Minibinder substitutions against the transcriptional regulator SlyA

The target is the transcriptional regulator SlyA from Bacillota.

Target sequence: MQGSYLILKIHLLNDRIFNRRLSKNQDILYTAEQAKILSALWTNEILSAKELSNITGLATSSLSLMLKRLEDQGLIGSRTSLDDKRRKDYQVTPQGSQQQAVGEVVSREVISVFYQGFSDKEIEQVENYLERILKNLERELANNKNDASHTIDQTI

Starting binder sequence: MRRREYTPEERELYEEARRVLDEAADELERMRRAGASLEELARVVREYARAFNRYMRAGVFDAGEDVPPGLERAIERFVRAVKEFLEAWERRRR

The predicted pose of the binder on its target:
């Protein structure tokens, strides 16, 4: 039974290929790890740190450091939430938006390697099965949230 | 607010950034119609991105500022042109 080990290897190799392609191009300003945050913001206009943590699965402490770095690089901006002055909302800058197009080309190059030789039907099937596995794992983590006073679901 | 405080140099940089993105979108449209390769797309997109990044680094651009409408439209057009190219490229490959 090799499924979870294969998923780990695929993730590691995909990250290595993507990061190498990103790092070899001076015009790409973010890393593969930072792409998790940027992808969430490219899909949504404005997100809080809590929403980003939920979407990306990154722990709050790790997320805080990465957001600071992205701000320092000029790829995202923040503002105090109008609803809660203790909370910041984040959005991409013009440069962060432009980087979406640059990253999409790199992503497509990697995806074409990933799915080489697959039909559209096969791709749909693979992704459907991966989604089912993902939902099983998410359900298991949610079942462990019975103690609401002590538990915040921060895990992936 | 920040836009109303633009120096002449900052205004020129914003206009050049907008121009770079509009030129990129025009080129990508021509390349899409000509059936250009993914490699050609990558080279051109990265060339225009390098030019855009240089203008943005030179300008005073604060995170959190509202995007000027003209620059916002140019960014959206550029992003769309890349996506349309990739969609057309995938259809040809099949």
């Amino acid at each position: 039974m090799q499924g979870s080990y294969l998923i780990l290897k695929i993730h590691l190799l995909n990250d290595r290929i993507f990061n190498r392609r990103l790092s070899k191009n001076q015009d790409i300003l973010y890393t593969a790890e930072q792409a998790k945050i940027l992808s969430a913001l490219w899909t949504n206009e404005i997100l809080s740190a809590k929403e980003l943590s939920n979407i990306t699965g990154l722990a709050t402490s790790s997320l805080s450091l990465m957001l600071k770095r992205l701000e320092d690089q000029g790829l995202i901006g923040s503002r105090t939430s109008l609803d809660d002055k203790r909370r910041k909302d984040y959005q991409v800058t013009p440069q962060g938006s432009q980087q979406q197009a640059v990253g999409e080309v790199v992503s497509r190059e990697v995806i074409s390697v990933f799915y080489q030789g697959f039909s559209d039907k096969e791709i749909e099937q693979v992704e459907n099965y991966l989604e089912r596995i993902l939902k099983n794992l998410e359900r298991e983590l949610a079942n462990n949230k019975n103690d609401a006073s002590h538990t915040i679901d921060q895990t992936i | 607010m920040r836009r109303r405080e633009y120096t002449p140099e900052e205004r020129e940089l914003y206009e050049e950034a907008r121009r770079v993105l509009d030129e990129a979108a025009d080129e990508l449209e021509r390349m899409r119609r000509a059936g250009a390769s993914l490699e050609e797309l990558a080279r051109v997109v990265r060339e225009y991105a390098r030019a855009f990044n240089r203008y943005m680094r030179a300008g005073v651009f604060d995170a959190g500022e509202d995007v000027p409408p003209g620059l916002e439209r140019a960014i959206e057009r550029f992003v769309r042109a890349v996506k349309e190219f990739l969609e057309a490229w995938e259809r040809r490959r099949r």

All structures and binding outcomes here are computational predictions, and none comes from an experiment.

1. The first variant makes the substitutions A49S/A63G in the starting binder, which is the template until something surpasses it. A49, in helix 2, grazes target D27, Q98 and V102, while loop residue A63 rests against target G77. Per the model, binding moves upward. S49 hydrogen-bonds to target Q98, and G63 has no lasting contact. The small hydroxyl plausibly suits the polar Q98 amide, though neither substitution is tested alone. Both enter the template.

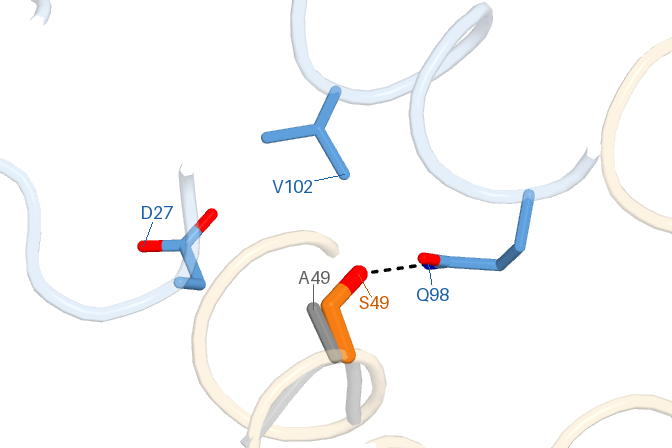
Close-up of A49S, with the old side chain in gray, the new one in orange and target D27, Q98 and V102 in blue. Dashes in these pictures mark polar contacts in a single prediction; some don't hold up in repeat predictions, and the text doesn't count them.

2. R46A changes a helix 2 arginine that lies against target N25 and D27 and forms a salt bridge with target E109. In predicted binding, the advantage goes to the template. A46 touches only D27. A methyl group has neither the reach nor the charge to pair with E109, which probably accounts for the loss.

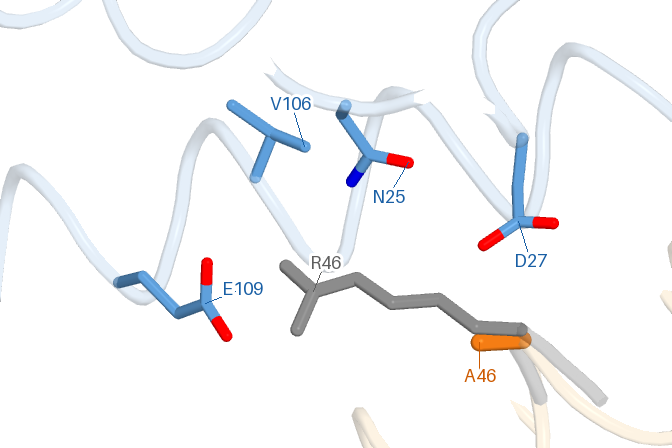
R46A, shown with target N25, D27, V106 and E109.

3. A42L/I75V alters A42 in helix 2, which skims target V105 and E109, and I75 in helix 3, which sits against target P94 and S97. With both in place, the binder is predicted to underperform the template by a wide margin. L42 meets V105, V75 keeps only S97, and binder F52 picks up target Q95. Leucine may be too bulky for its space, but this variant cannot separate the two substitutions.

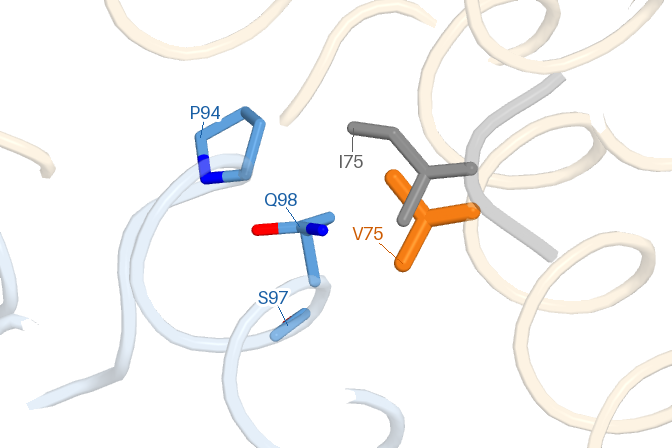
I75V, shown with target P94, S97 and Q98.

4. F78K replaces a helix 3 phenylalanine that lies over target Q98 and A101. Predicted binding is much weaker, and the model cannot place the binder reliably. There are no new contacts to interpret, but a flexible, charged lysine is probably a poor substitute for a broad nonpolar ring on this uncharged patch.

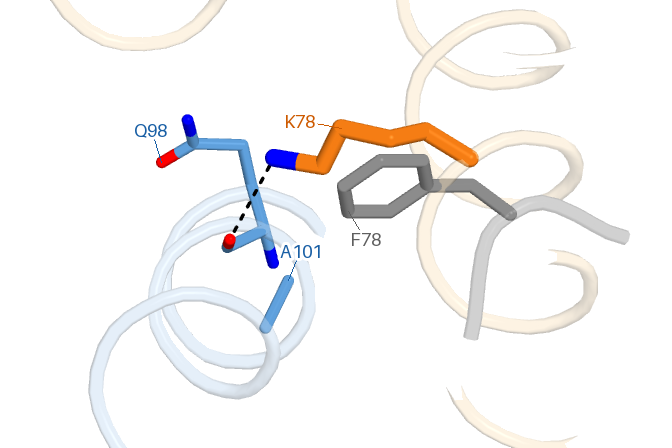
F78K beside target Q98 and A101.

5. I75V, now alone, shortens the helix 3 isoleucine that contacts target P94 and S97. Relative to the template, modelled binding improves. V75 keeps those partners and adds target Q98. Elsewhere, binder R46 gains a hydrogen bond to target N25, and binder F52 and E90 settle against target Q95 and R108, respectively. The smaller side chain may let the helices seat more closely. The result also points to A42L as the liability in variant 3. I75V joins the template.

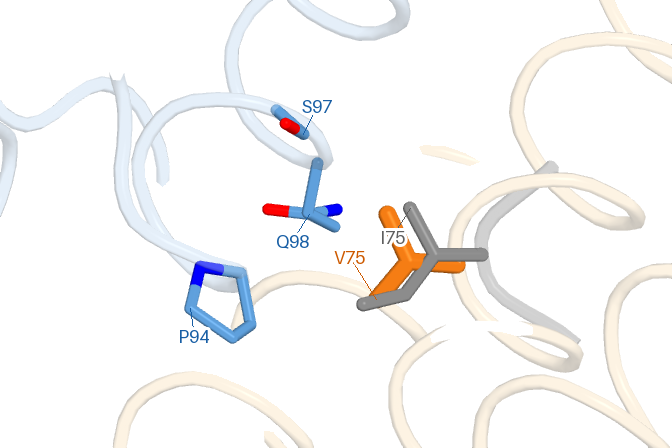
I75V among target P94, S97 and Q98.

6. V45A/F52M changes two helix 2 residues: V45 contacts target V102 and V105, and F52 contacts target Q95 and Q98. Against the target, this form is predicted to perform far worse than the template. No dependable arrangement of the complex emerges. Both substitutions remove nonpolar bulk from the binding face, a likely cause, although the share of each is unknown.

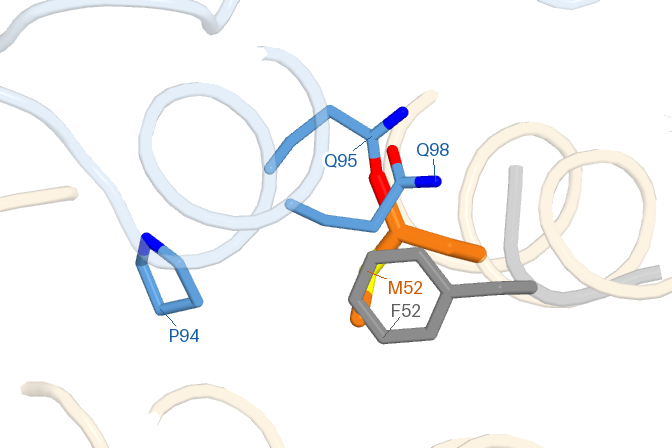
F52M, shown with target P94, Q95 and Q98.

7. F61N replaces a loop phenylalanine that rests on target T93 and P94. Per the model, binding moves neither up nor down to any clear degree. N61 only brushes target G74 and Q95, and binder M56 loses its contact with Q95. The ring's contacts seem dispensable, perhaps because a loop can adjust to their loss. The template keeps F61.

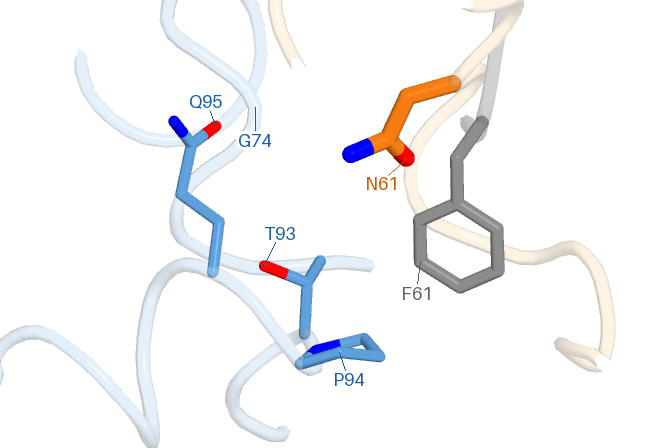
F61N with target G74, T93, P94 and Q95.

8. N53D alters a helix 2 asparagine that hydrogen-bonds to target Q95 and the backbone of target D27, and also touches target L29. The predicted advantage lies heavily with the template, and the variant's position on the target is uncertain. Aspartate is nearly the same size, but it lacks the amide's hydrogen-bond donor and would bring a negative charge near D27. Either difference could explain the drop.

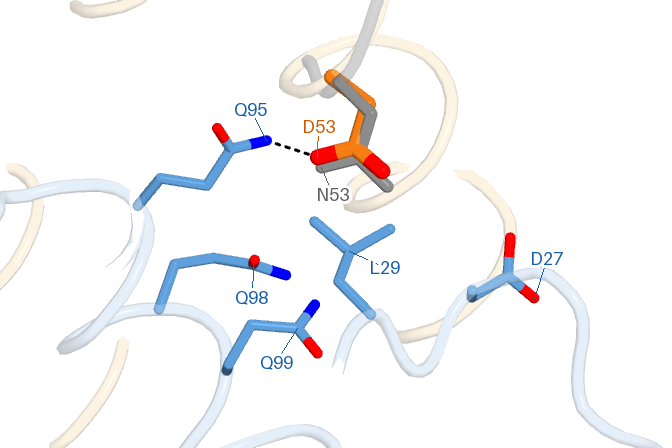
N53D with target D27, L29, Q95, Q98 and Q99.

9. A42Q enlarges the helix 2 alanine that lightly touches target V105 and E109. With A42Q in place, the binder is expected to underperform the template badly. Q42 contacts E109 and hydrogen-bonds to it, but binder L38 loses target R108 and E109, and binder R46 loses its hydrogen bond to target N25. Taken with A42L, this suggests that position 42 has little room, so a new hydrogen bond there can cost more than it brings.

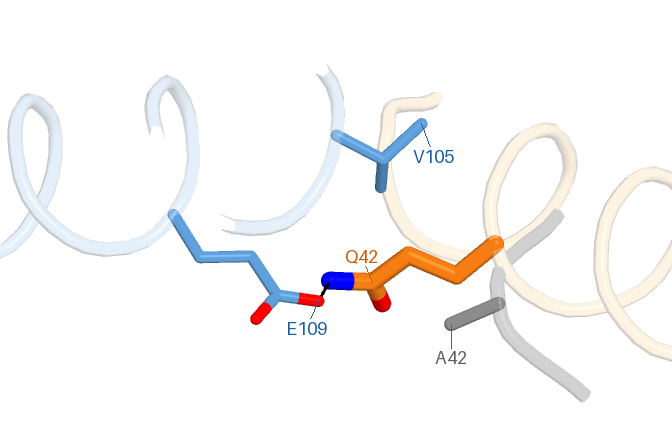
A42Q beside target V105 and E109.

10. N53L/V67R changes N53 in helix 2, which touches target L29 and hydrogen-bonds to target Q95 and the D27 backbone, along with loop residue V67, which touches target P94. Computed binding is weaker. L53 retains L29 but makes no hydrogen bonds, while R67 still meets P94. Loss of the amide is the likelier cause and would agree with N53D, though V67R may contribute.

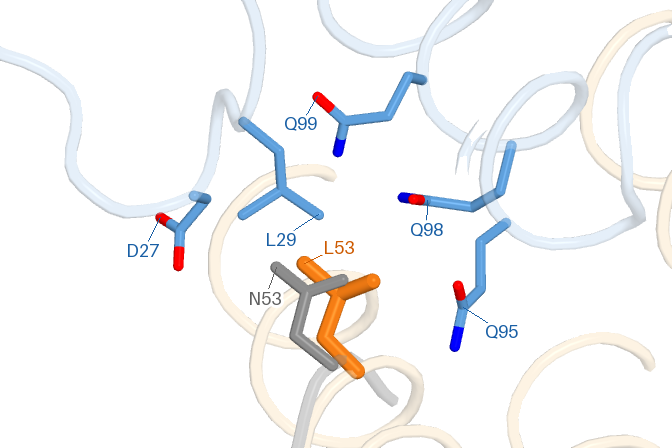
N53L with target D27, L29, Q95, Q98 and Q99.

11. M56L replaces a helix 2 methionine that leans on target Q95. Relative to the template, predicted binding deteriorates sharply. L56 still reaches Q95, but binder F52 parts from it, binder N53 leaves target L29, and binder R46 loses its hydrogen bond to target N25. Branched leucine may fit less easily than flexible methionine, shifting contacts along the helix even though both are nonpolar.

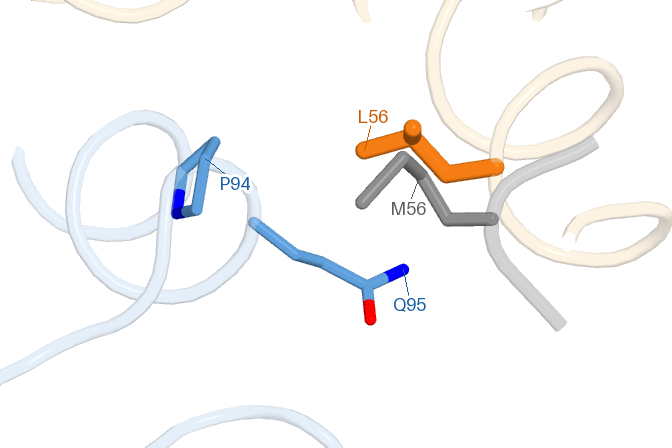
M56L beside target P94 and Q95.

12. W89Y exchanges a helix 3 tryptophan that lies against target R108. In the model, this form performs roughly on a par with the template. Y89 has no persistent contact with the target, so the tryptophan's contact probably adds little. W89 stays in the template.

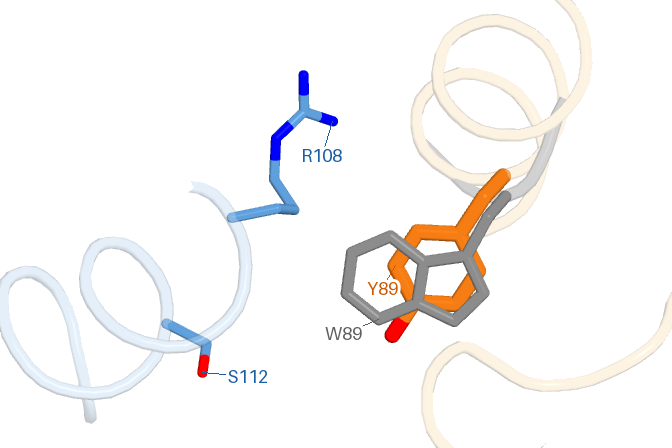
W89Y, shown with target R108 and S112.

13. V60G removes the side chain of a loop valine that has no stable contact with the target. Per the model, binding moves upward relative to the template. G60 makes no stable contact either. Binder F61 gains target Q95, while packing is lost between binder K83 and target E104 and between binder E90 and target R108. These contacts do not explain the gain, though glycine may let the loop relax. V60G is carried into the template.

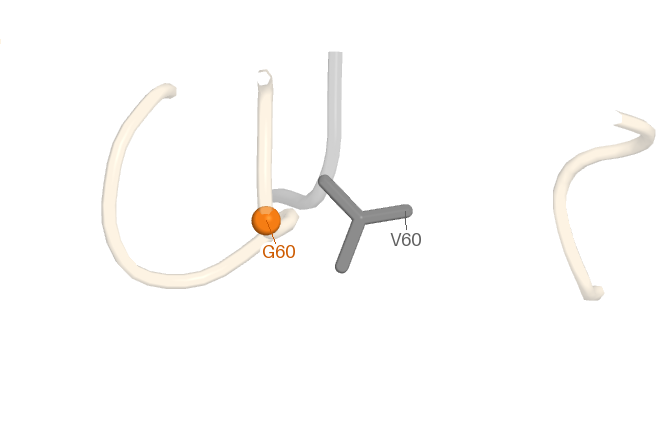
V60G, with the old binder laid onto the new pose and no target residue near enough to draw.

14. L86R replaces a helix 3 leucine that lies against target E104 and R108. In predicted binding, the template has a large advantage. R86 keeps those neighbours and forms a salt bridge with E104, but its positive charge sits close to that of R108. Binder L21, L38 and L41 lose target Q98, E109 and V105, respectively. Repulsion and disturbed packing probably outweigh the new ion pair.

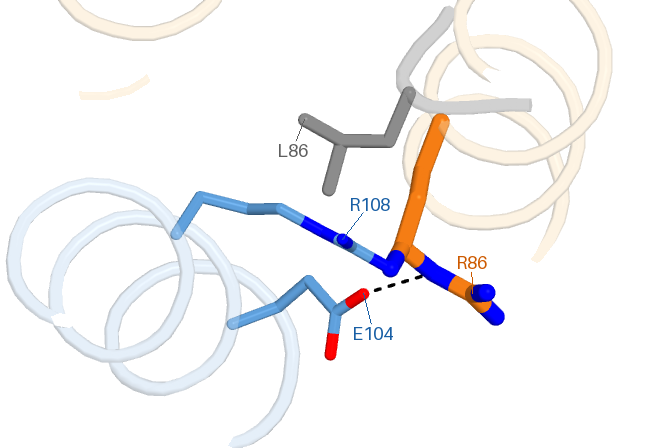
L86R beside target E104 and R108.

15. L38W/V75I changes L38 in helix 2, which contacts target R108 and E109, and V75 in helix 3, which contacts target P94, S97 and Q98. With both in place, the modelled binder falls far short of the template. W38 adds target V105, and I75 keeps the valine's partners. However, binder L41 loses V105, binder F52 loses target Q95, and the salt bridge from binder R50 to target D27 disappears. Tryptophan may crowd out L41, but V75I also reverses an earlier gain, so neither can be blamed alone.

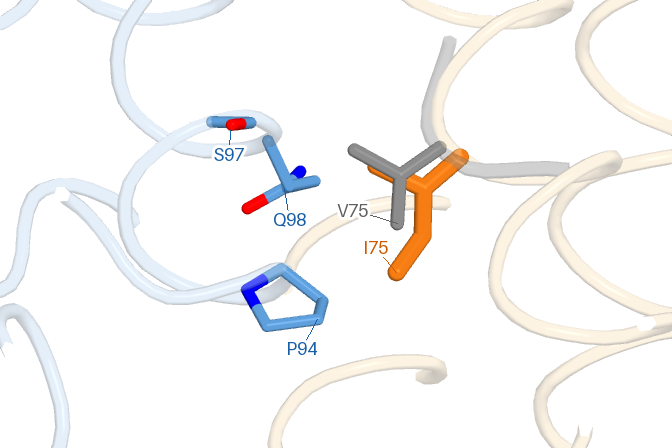
V75I, shown with target P94, S97 and Q98.

16. D62H alters a loop aspartate in glancing contact with target E71 and G74. Predicted binding is about the same. H62 skims those residues and target D72. Binder F61 gains G74, and binder G63 forms a backbone-to-backbone hydrogen bond with E71. Meanwhile, binder L21 and F52 lose target Q98 and Q95, respectively, and binder R50 loses its salt bridge to target D27. Gains and losses appear to cancel, and the template keeps D62.

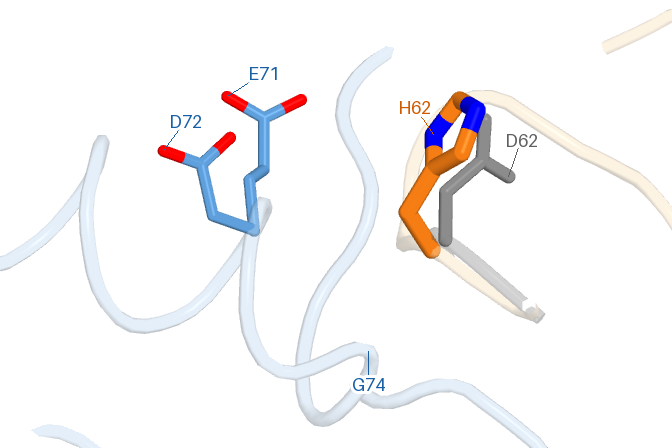
D62H with target E71, D72 and G74.

17. V75Q replaces the helix 3 valine nestled against target P94, S97 and Q98. Relative to the template, computed binding deteriorates greatly, and the model settles on no trustworthy pose. Glutamine is longer and more polar than valine. Since valine also surpasses isoleucine here, the site appears to suit a compact nonpolar side chain.

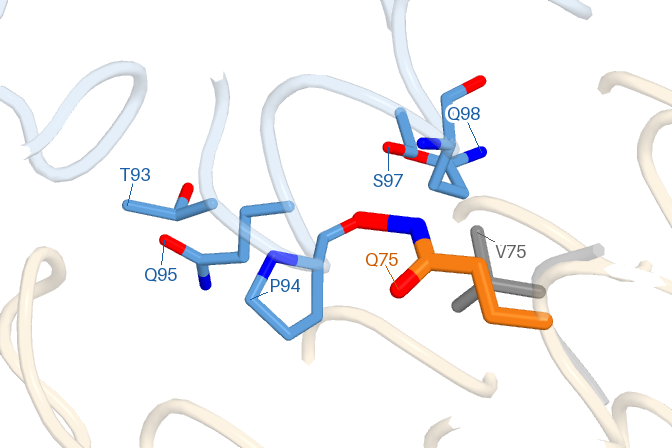
V75Q with target T93, P94, Q95, S97 and Q98.

18. R46S changes the helix 2 arginine that touches target N25 and D27, hydrogen-bonds to N25 and forms a salt bridge with target E109. This form is predicted to perform worse than the template. S46 hydrogen-bonds to D27, but binder R50 no longer packs against D27, and binder R94 loses target D120. As with alanine, a short side chain apparently cannot replace an arginine that links the target's N25 loop to E109.

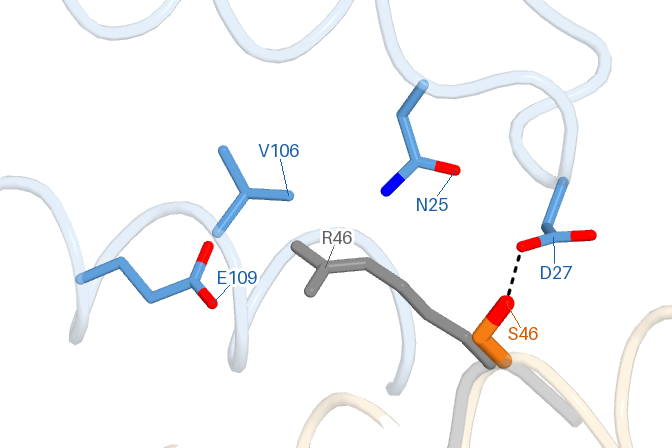
R46S, shown with target N25, D27, V106 and E109.

The best design is variant 13, which carries A49S/V60G/A63G/I75V. It is predicted to bind far better than the starting binder, and its interface is modelled with confidence.

Final binder sequence: MRRREYTPEERELYEEARRVLDEAADELERMRRAGASLEELARVVREYSRAFNRYMRAGGFDGGEDVPPGLERAVERFVRAVKEFLEAWERRRR

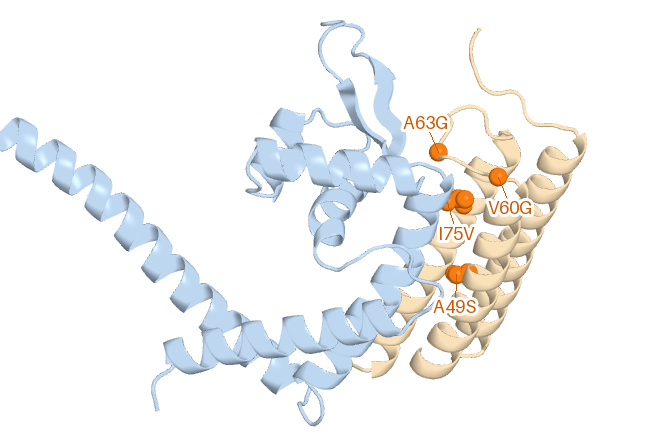
The whole final complex, with the target in pale blue, the binder in pale orange and the side chains that differ from the start as orange spheres.

The predictions favor a binder whose helices 2 and 3 lay a largely nonpolar face along the target from P94 to E109. Binder L41 and V45 cover target V105, binder F52 meets target Q95 and Q98, and binder F78 and V82 cover target A101. Binder L38 and L86 lie against the charged patch of target E104, R108 and E109. Single substitutions support phenylalanine at binder position 78, leucine at 86, compact valine at 75 and methionine at 56, although M56 is not among the final contacts. Support for L38, V45 and F52 comes only from paired substitutions.

Among the binder's polar positions, the predictions favor a long, positive arginine at 46 to reach target N25 and E109, and an asparagine at 53 to hydrogen-bond with target Q95 and the D27 backbone. Serine at 49, bonded to target Q98, is favored together with glycine at 63. Binder R50, E90 and R93 form salt bridges with target D27, R108 and D120, respectively, but are not themselves varied. Glycine is preferred to valine at binder position 60, while 61, 62 and 89 tolerate the substitutions tried.

The predictions disfavor added bulk at binder position 42, a positive charge at 78 or 86, a long polar side chain at 75, leucine at 56, a short side chain at 46 and loss of the amide at 53. They also warn against gaining a hydrogen bond or salt bridge at the expense of the surrounding packing.